Minibinder substitutions against BH0695

Target, the BH0695 protein of the Terrabacteria group (possibly a single domain): MANSMIFKAEGNQLIAERVFDAPRELVFKMFTEAEHLKNWWGPRGWDLTVCNIDFRPGGSWHFCMKCVDENQGDFYGYESWGKALYREIVDGEKIVYVDYFSDSEGNLSEEMPAAEITLTFIDLGGKTKIVNQVEYPSAEELQKGLDMGMEQGFTETWDRLVEYLQDIQ

Starting binder: GLSEEELEEASREVIELLREIFGPFFNIFLAHMAQNPEGIEKLARETGMTPEDVKEALKFVMRRFSR

Predicted structure:
Amino acid sequence: MANSMIFKAEGNQLIAERVFDAPRELVFKMFTEAEHLKNWWGPRGWDLTVCNIDFRPGGSWHFCMKCVDENQGDFYGYESWGKALYREIVDGEKIVYVDYFSDSEGNLSEEMPAAEITLTFIDLGGKTKIVNQVEYPSAEELQKGLDMGMEQGFTETWDRLVEYLQDIQ
Amino acid sequence: GLSEEELEEASREVIELLREIFGPFFNIFLAHMAQNPEGIEKLARETGMTPEDVKEALKFVMRRFSR
Repeated sequence: MANSMIFKAEGNQLIAERVFDAPRELVFKMFTEAEHLKNWWGPRGWDLTVCNIDFRPGGSWHFCMKCVDENQGDFYGYESWGKALYREIVDGEKIVYVDYFSDSEGNLSEEMPAAEITLTFIDLGGKTKIVNQVEYPSAEELQKGLDMGMEQGFTETWDRLVEYLQDIQ
Repeated sequence: GLSEEELEEASREVIELLREIFGPFFNIFLAHMAQNPEGIEKLARETGMTPEDVKEALKFVMRRFSR
């Protein structure tokens, strides 16, 4: 129940929802500080090795995920760099940002796509629902991403958040 | 294996396909897809490359941004 996840397309919008067993203020905090993000962000086998965050409207989050799983031999030690640009923050309730691929110097990639993400944090009386909404240019483009297996990496990342919340409470 | 010139062309093809399908959690998805055999095989079919050449193209892309 608390670990149930919804991951679905509604037209050109990707909707991911999950209930977490933690108060809203704590769940929200997990997205705002490097100290926390470094412990849960990323699919299994990838850890956040760089996390430079200025959490405010107009601020940014520049990060690196590095493959630390030796069993993934082809990609062990490889890095994936990203940068989020924060557009709107409603404290404890909502984060809107644009997610970009970047290089290690923080330059945004013109070659890779960007997406605007809306995270909404809903108080459920000691538990928290996160609703993640993304608008794609079309339903067809969204479906192509779903077909390439985006759900599993996303699910693994939120599973790590569940585990981290359990560890710190 | 691919020559350097062939890797550059392959990486452009992979990037162009990825531009059509990437949205949120782009870095998470790229990282997960890199280790996902089904995703690799799908990219191979879409680009006309072998799965091994797709992996090398993805590694080339990742190295470009790690400088």

The site spans target strands bearing W46, Y78 and F101, loops around P43 and F75, and a largely helical stretch from E141 to T157. The binder meets it with four helices and the loop after helix 1. All structures and binding effects here are computed, not measured, and may be mistaken.

Each trial modifies the incumbent, the best design so far. Substituted positions are the binder's, and the residues they contact are the target's.

Trial 1. The substitutions are H to F at position 32, M to F at 62 and F to Q at 65. H32 lies against P43, Q152 and G153, M62 against F75 and Y78, and F65 against F101, D103 and S109. The predicted binding verdict is favorable, and all three carry forward. F32 adds E156, F62 adds W46 and S80, and Q65 hydrogen-bonds to the W81 backbone. A ring at 62 plausibly suits its aromatic surroundings, though no substitution can be credited alone.

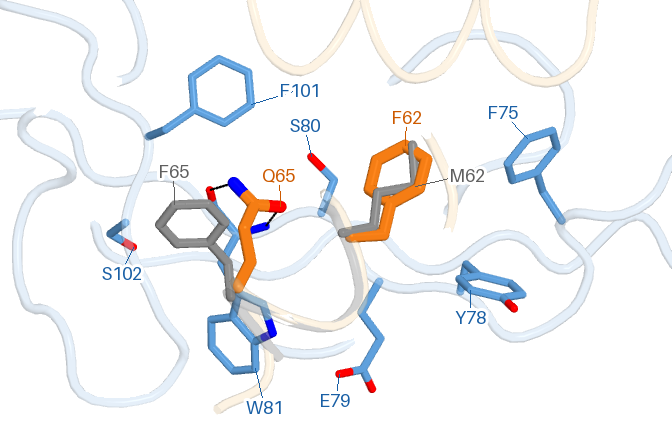
Binder substitutions F65Q and M62F near target F75, Y78, W81 and F101, with old side chains gray, new ones orange and target residues blue. Only one of the repeated predictions is pictured each time, with dashes for its possible hydrogen bonds; the text counts only contacts that most of the models share.

Trial 2. Next come L to Y at position 17, F to Y at 25 and I to L at 28. L17 has no steady contact, loop residue F25 grazes D99, and I28 touches W41, P43, G153 and T157. The prediction flags a possible affinity gain, and this becomes the incumbent. Y25 nestles among W41, I117 and F154 and hydrogen-bonds to Y97 and N132, suggesting a greasy pocket with polar partners for a hydroxyl. Y17 only brushes the target, and L28 keeps W41 and T157.

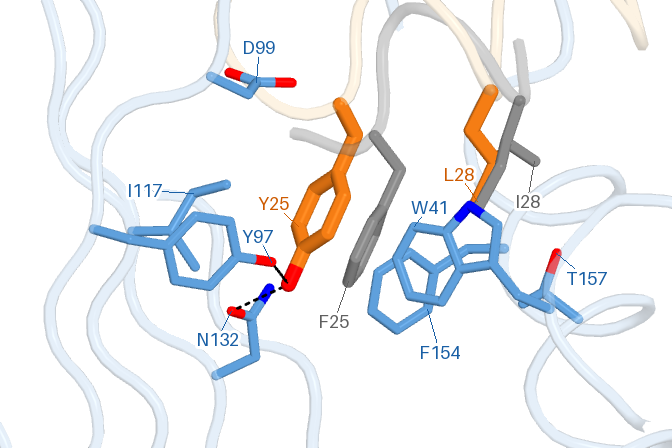
Binder F25Y and I28L with target W41, Y97, N132 and F154.

Trial 3. This trial makes F to I at position 29, K to Q at 55 and L to R at 58. F29 rests on M150 and F154. In helix 4, K55 forms a salt bridge with D74, and both it and L58 touch F75. The modelled complex is likely far looser than the incumbent's. No reliable pose emerges, so contacts cannot explain the result. Losing a ring and a salt bridge while putting charge beside F75 could all contribute.

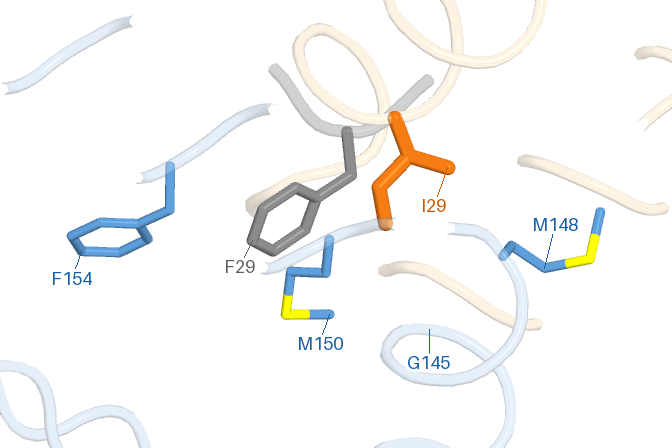
Binder F29I beside target M148, M150 and F154.

Trial 4. Helix 4 receives K to Y at position 55 and F to N at 62. K55 pairs with D74, while F62 contacts W46, F75, Y78 and S80. Versus the incumbent, this design is predicted to bind far worse. Y55 keeps F75 but loses the salt bridge. N62 retains only Y78 and adds a hydrogen bond to the E79 backbone, probably poor compensation for the lost aromatic packing.

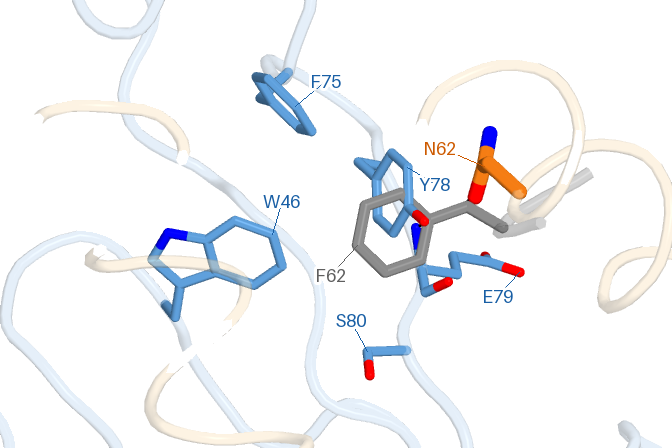
Binder F62N with target W46, F75, Y78 and E79.

Trial 5. The substitutions are P to D at position 24 and N to F at 27. P24 sits against A115, I117, V134 and Y136, while N27 touches F63 and hydrogen-bonds to the Y100 backbone. Expected affinity stands far below the incumbent's. D24 keeps only V134, bringing charge to a nonpolar patch. F27 reaches W81, G82 and D99 through F101, but binder Y25 loses contact with W41 and D99, so the added bulk may displace the loop.

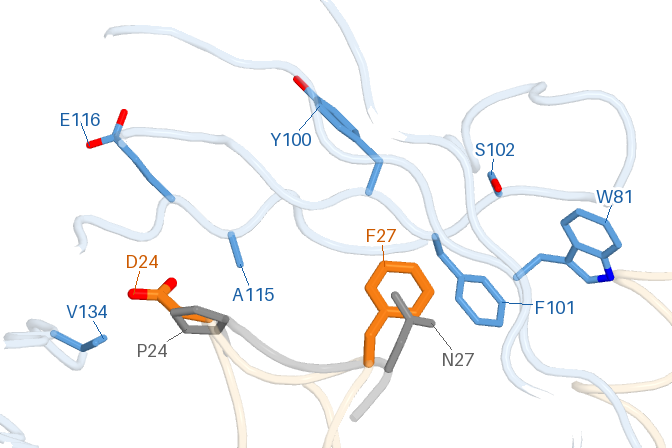
Binder N27F and P24D near target W81, F101 and V134.

Trial 6. Here the changes are R to Q at position 19, Y to A at 25 and S to E at 66. R19 hydrogen-bonds to the E111 backbone, Y25 fills its pocket, and S66 hydrogen-bonds to E79. The bottom line is poorer predicted binding. Q19 shifts to M112 and P113, A25 only skims D99 and I117, and E66 puts negative charge near E79. The emptied pocket and the repulsion are both plausible costs.

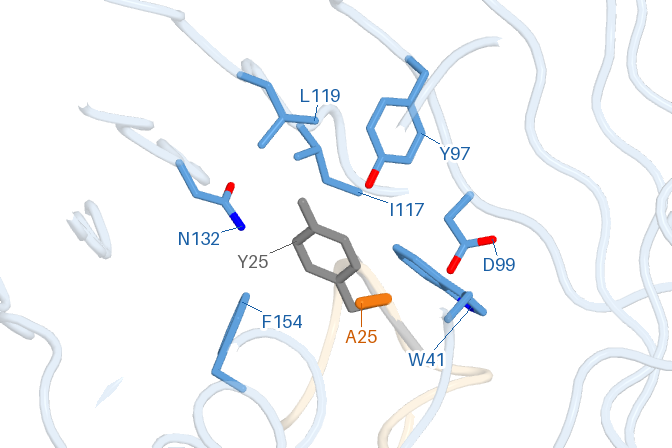
Binder Y25A with target W41, Y97, I117 and N132.

Trial 7. Helix 1 takes R to N at position 19 and F to I at 22. R19 bonds to the E111 backbone, while F22 lies on G145, M148 and M150 and makes a backbone hydrogen bond to Y136. The computed verdict on binding is unfavorable. N19 keeps its bond and adds M112 and P113, but I22 merely brushes P113. Losing the ring's fit against the methionines seems the likelier cause.

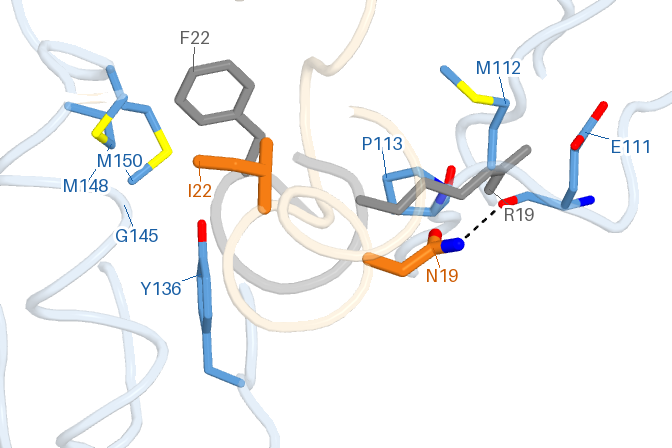
Binder R19N and F22I with target E111, P113, M148 and M150.

Trial 8. Helix 2 takes F to L at position 26 and N to S at 27. F26 touches F101 and bonds through its backbone to D99, while N27 contacts F63 and Y100. The flag is a possible gain in predicted affinity, and both carry forward. L26 keeps F101, S27 makes a backbone hydrogen bond to S80, and binder I15 now reaches F101. Smaller side chains may let the helix settle against the strands.

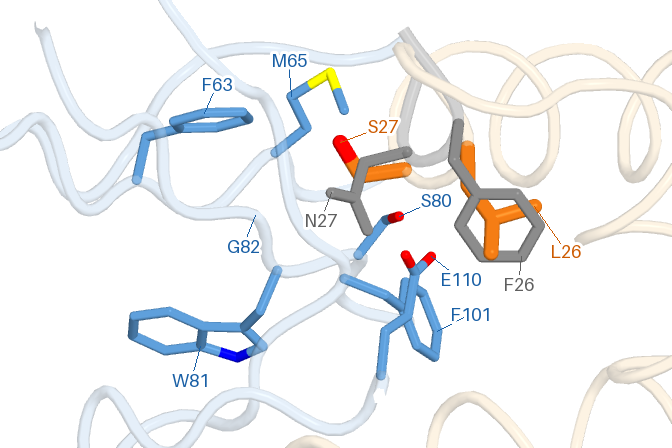
Binder N27S and F26L near target F63, S80 and F101.

Trial 9. The substitutions are F to V at position 32, E to Y at 46 and S to Q at 66. F32 spans P43, G149, Q152, G153 and E156, E46 grazes M148, and S66 bonds to E79. The complex is expected to be looser than the incumbent's. Y46 leans on M148 and Q66 keeps the E79 bond, but V32 retains only P43. Valine is probably too short to bridge the target's loop and helix.

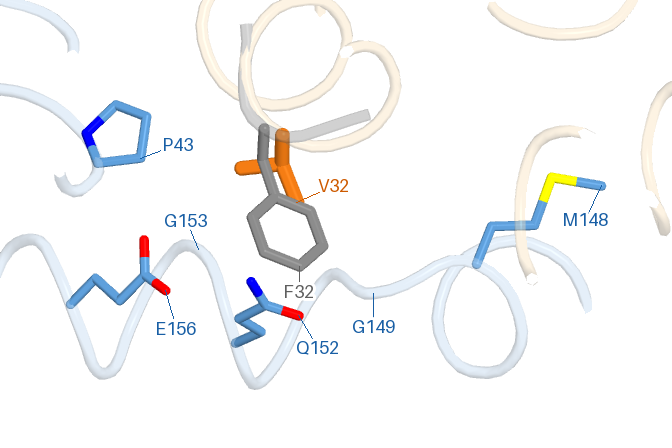
Binder F32V with target P43, Q152, G153 and E156.

Trial 10. This trial makes F to L at position 22 and L to Y at 28. F22 covers G145, M148 and M150, and L28 touches W41 and G42. Versus the incumbent, modelled binding is worse. L22 keeps M150 and the Y136 bond but loses G145 and M148. Y28 leaves W41, reaches P43 and M65, and hydrogen-bonds to G153 and T157. These additions apparently fail to offset the lost ring at 22, or themselves disturb the fit.

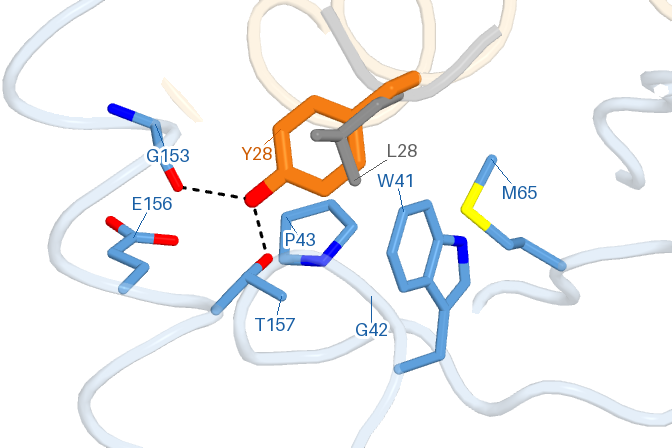
Binder L28Y with target W41, M65, G153 and T157.

Trial 11. Next come P to N at position 24, A to L at 31 and K to F at 59. P24 touches I117 and V134, A31 sits against P43 and W46, and K59 lies along F75 and Y78 while pairing with D74. Predicted affinity falls far below the incumbent's. The binder has no dependable placement, leaving the cause open. Crowding at 31, polarity at 24 and the lost charge at 59 are all candidates.

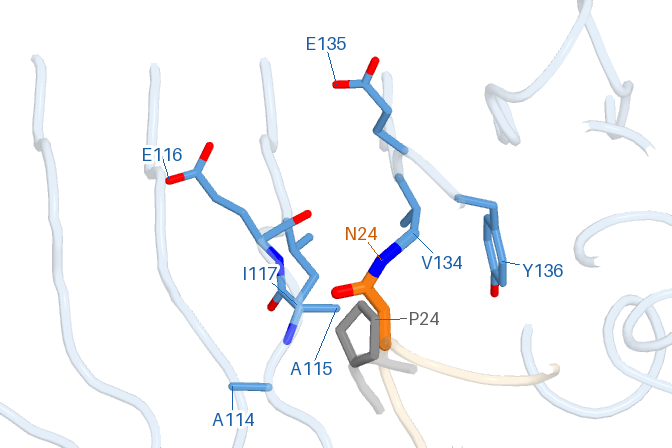
Binder P24N beside target I117, V134 and Y136.

Trial 12. The changes are I to N at position 21, L to W at 28 and F to S at 32. I21 rests on K144, G145 and M148, L28 on W41 and G42, and F32 between P43 and the helix around G153. The predicted bottom line is poorer binding. N21 hydrogen-bonds to K144 but loses G145 and M148, and S32 keeps only P43. W28 reaches M65, G153 and F154, which apparently cannot replace the nonpolar contact lost at 21 and 32.

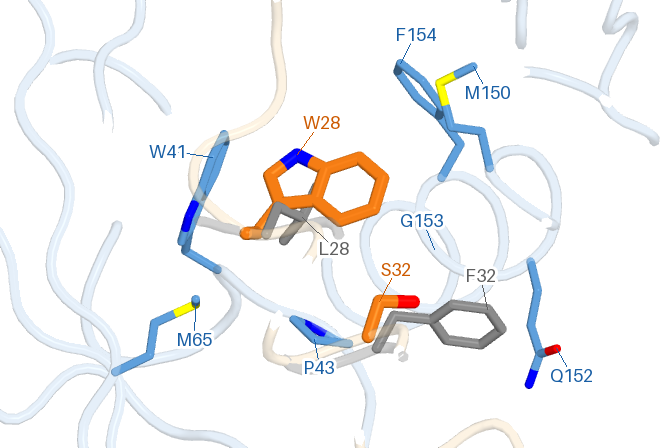
Binder L28W and F32S with target W41, P43, G153 and F154.

Trial 13. The substitutions are E to P at position 20, P to V at 24 and S to K at 27. E20 sits near the like-charged E141, P24 touches I117 and V134, and S27 bonds to S80. The computed binding verdict is strongly unfavorable. P20 touches E141, V24 trades V134 for D99, and K27 forms a salt bridge with D99 amid F63, G82 and F101. Bulk at 27 may again be costly, and proline could distort helix 1.

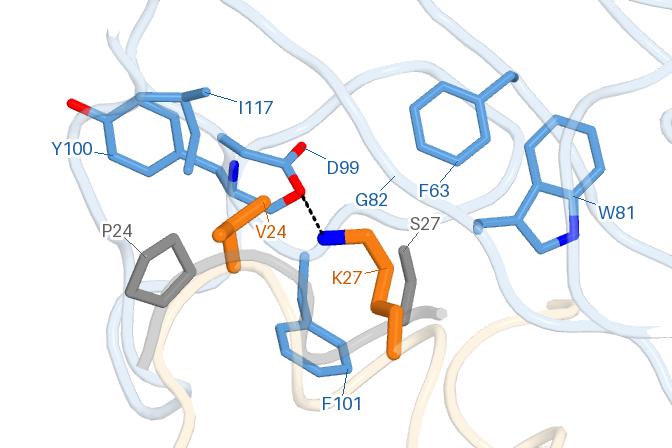
Binder S27K and P24V near target F63, D99, F101 and I117.

Trial 14. This trial makes L to I at position 30 and G to L at 39. L30 touches F101, while G39, in helix 3, scarcely reaches M148. The prediction flags a possible affinity gain, and this becomes the incumbent. I30 keeps F101, and L39 lies against M148 and G149. The added nonpolar contact is a plausible reason, though the two substitutions are not tested apart.

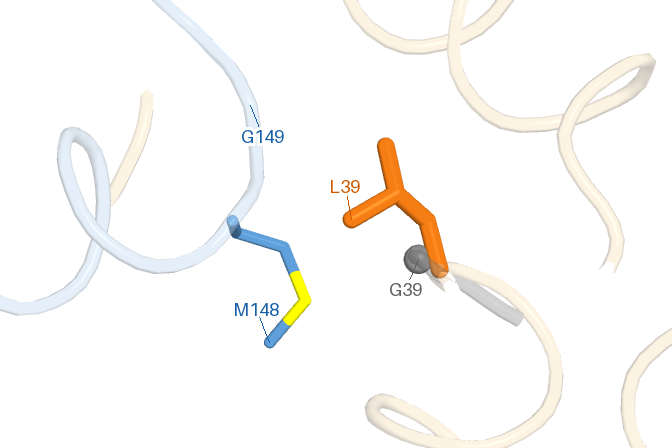
Binder G39L with target M148 and G149.

Trial 15. The changes are I to L at position 15 and G to P at 23. I15 touches F101, and loop residue G23 grazes Y136. The modelled complex is likely no different in tightness, so the incumbent stays. L15 moves to M112, and P23 only skims Y136 and M150. Exchanging one nonpolar contact for another may roughly balance out.

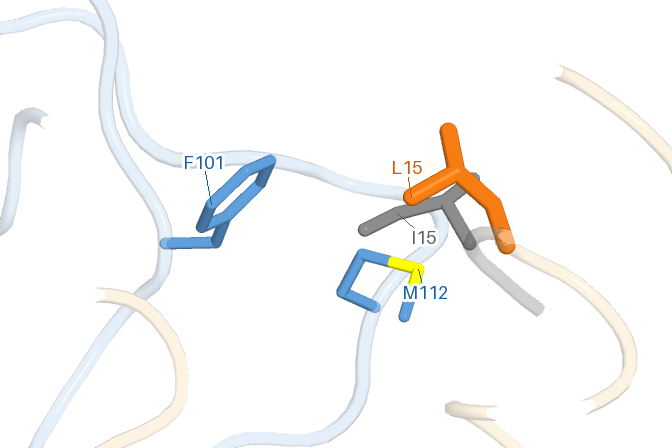
Binder I15L between target F101 and M112.

Trial 16. The substitutions are P to G at position 24 and L to I at 58. P24 touches I117 and V134, and L58 touches F75. Versus the incumbent, this design is predicted to bind about equally well, and it is not carried forward. I58 keeps F75, while G24 only brushes its neighbors. Proline thus seems dispensable, and the earlier replacements at 24 may have suffered from ill-fitting side chains or from their companion substitutions.

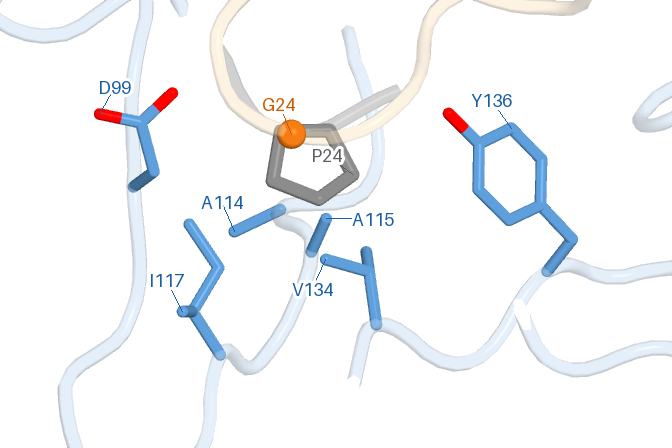
Binder P24G near target A115, I117 and V134.

The best design overall comes from trial 14 and also carries the substitutions of trials 1, 2 and 8. It has a confidently modelled interface and is predicted to bind far better than the starting binder.

Final binder: GLSEEELEEASREVIEYLREIFGPYLSLFIAFMAQNPELIEKLARETGMTPEDVKEALKFVFRRQSR

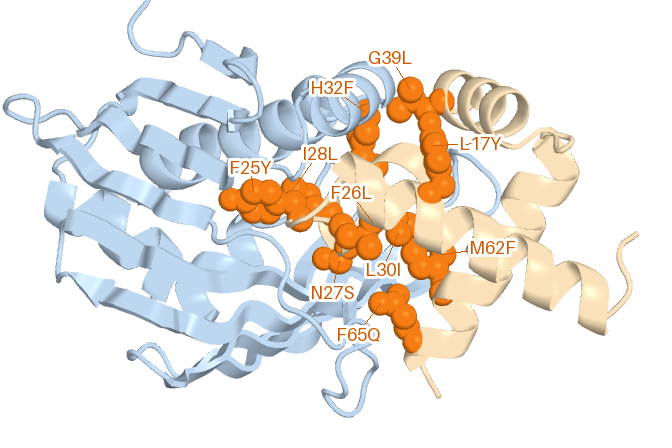
The whole final complex, with the target pale blue, the binder pale orange and side chains that differ from the start as orange spheres.

The predictions favor an interface built on aromatic side chains, although every trial combines substitutions, so preferences at single positions are inferences. Binder Y25 fills the pocket at target W41 and F154 and bonds to Y97 and N132. Phenylalanine suits binder positions 22 and 29 against target M150, position 32 between P43 and G153, and position 62 among W46, F75 and Y78. Around these, the predictions favor aliphatic residues at 21 and 39 against target M148, at 26 and 30 against F101, and at 58 against F75, with leucine at 28. They also favor proline or glycine at 24, serine at 27, alanine at 31, glutamine at 65, and lysines at 55 and 59 near target D74.

They disfavor replacing the aromatic anchors with smaller residues, placing large side chains at 27 or 28, removing the lysines, and putting acidic residues at 24 or 66. A new hydrogen bond or salt bridge does not by itself signal tighter predicted binding, especially when existing packing is lost.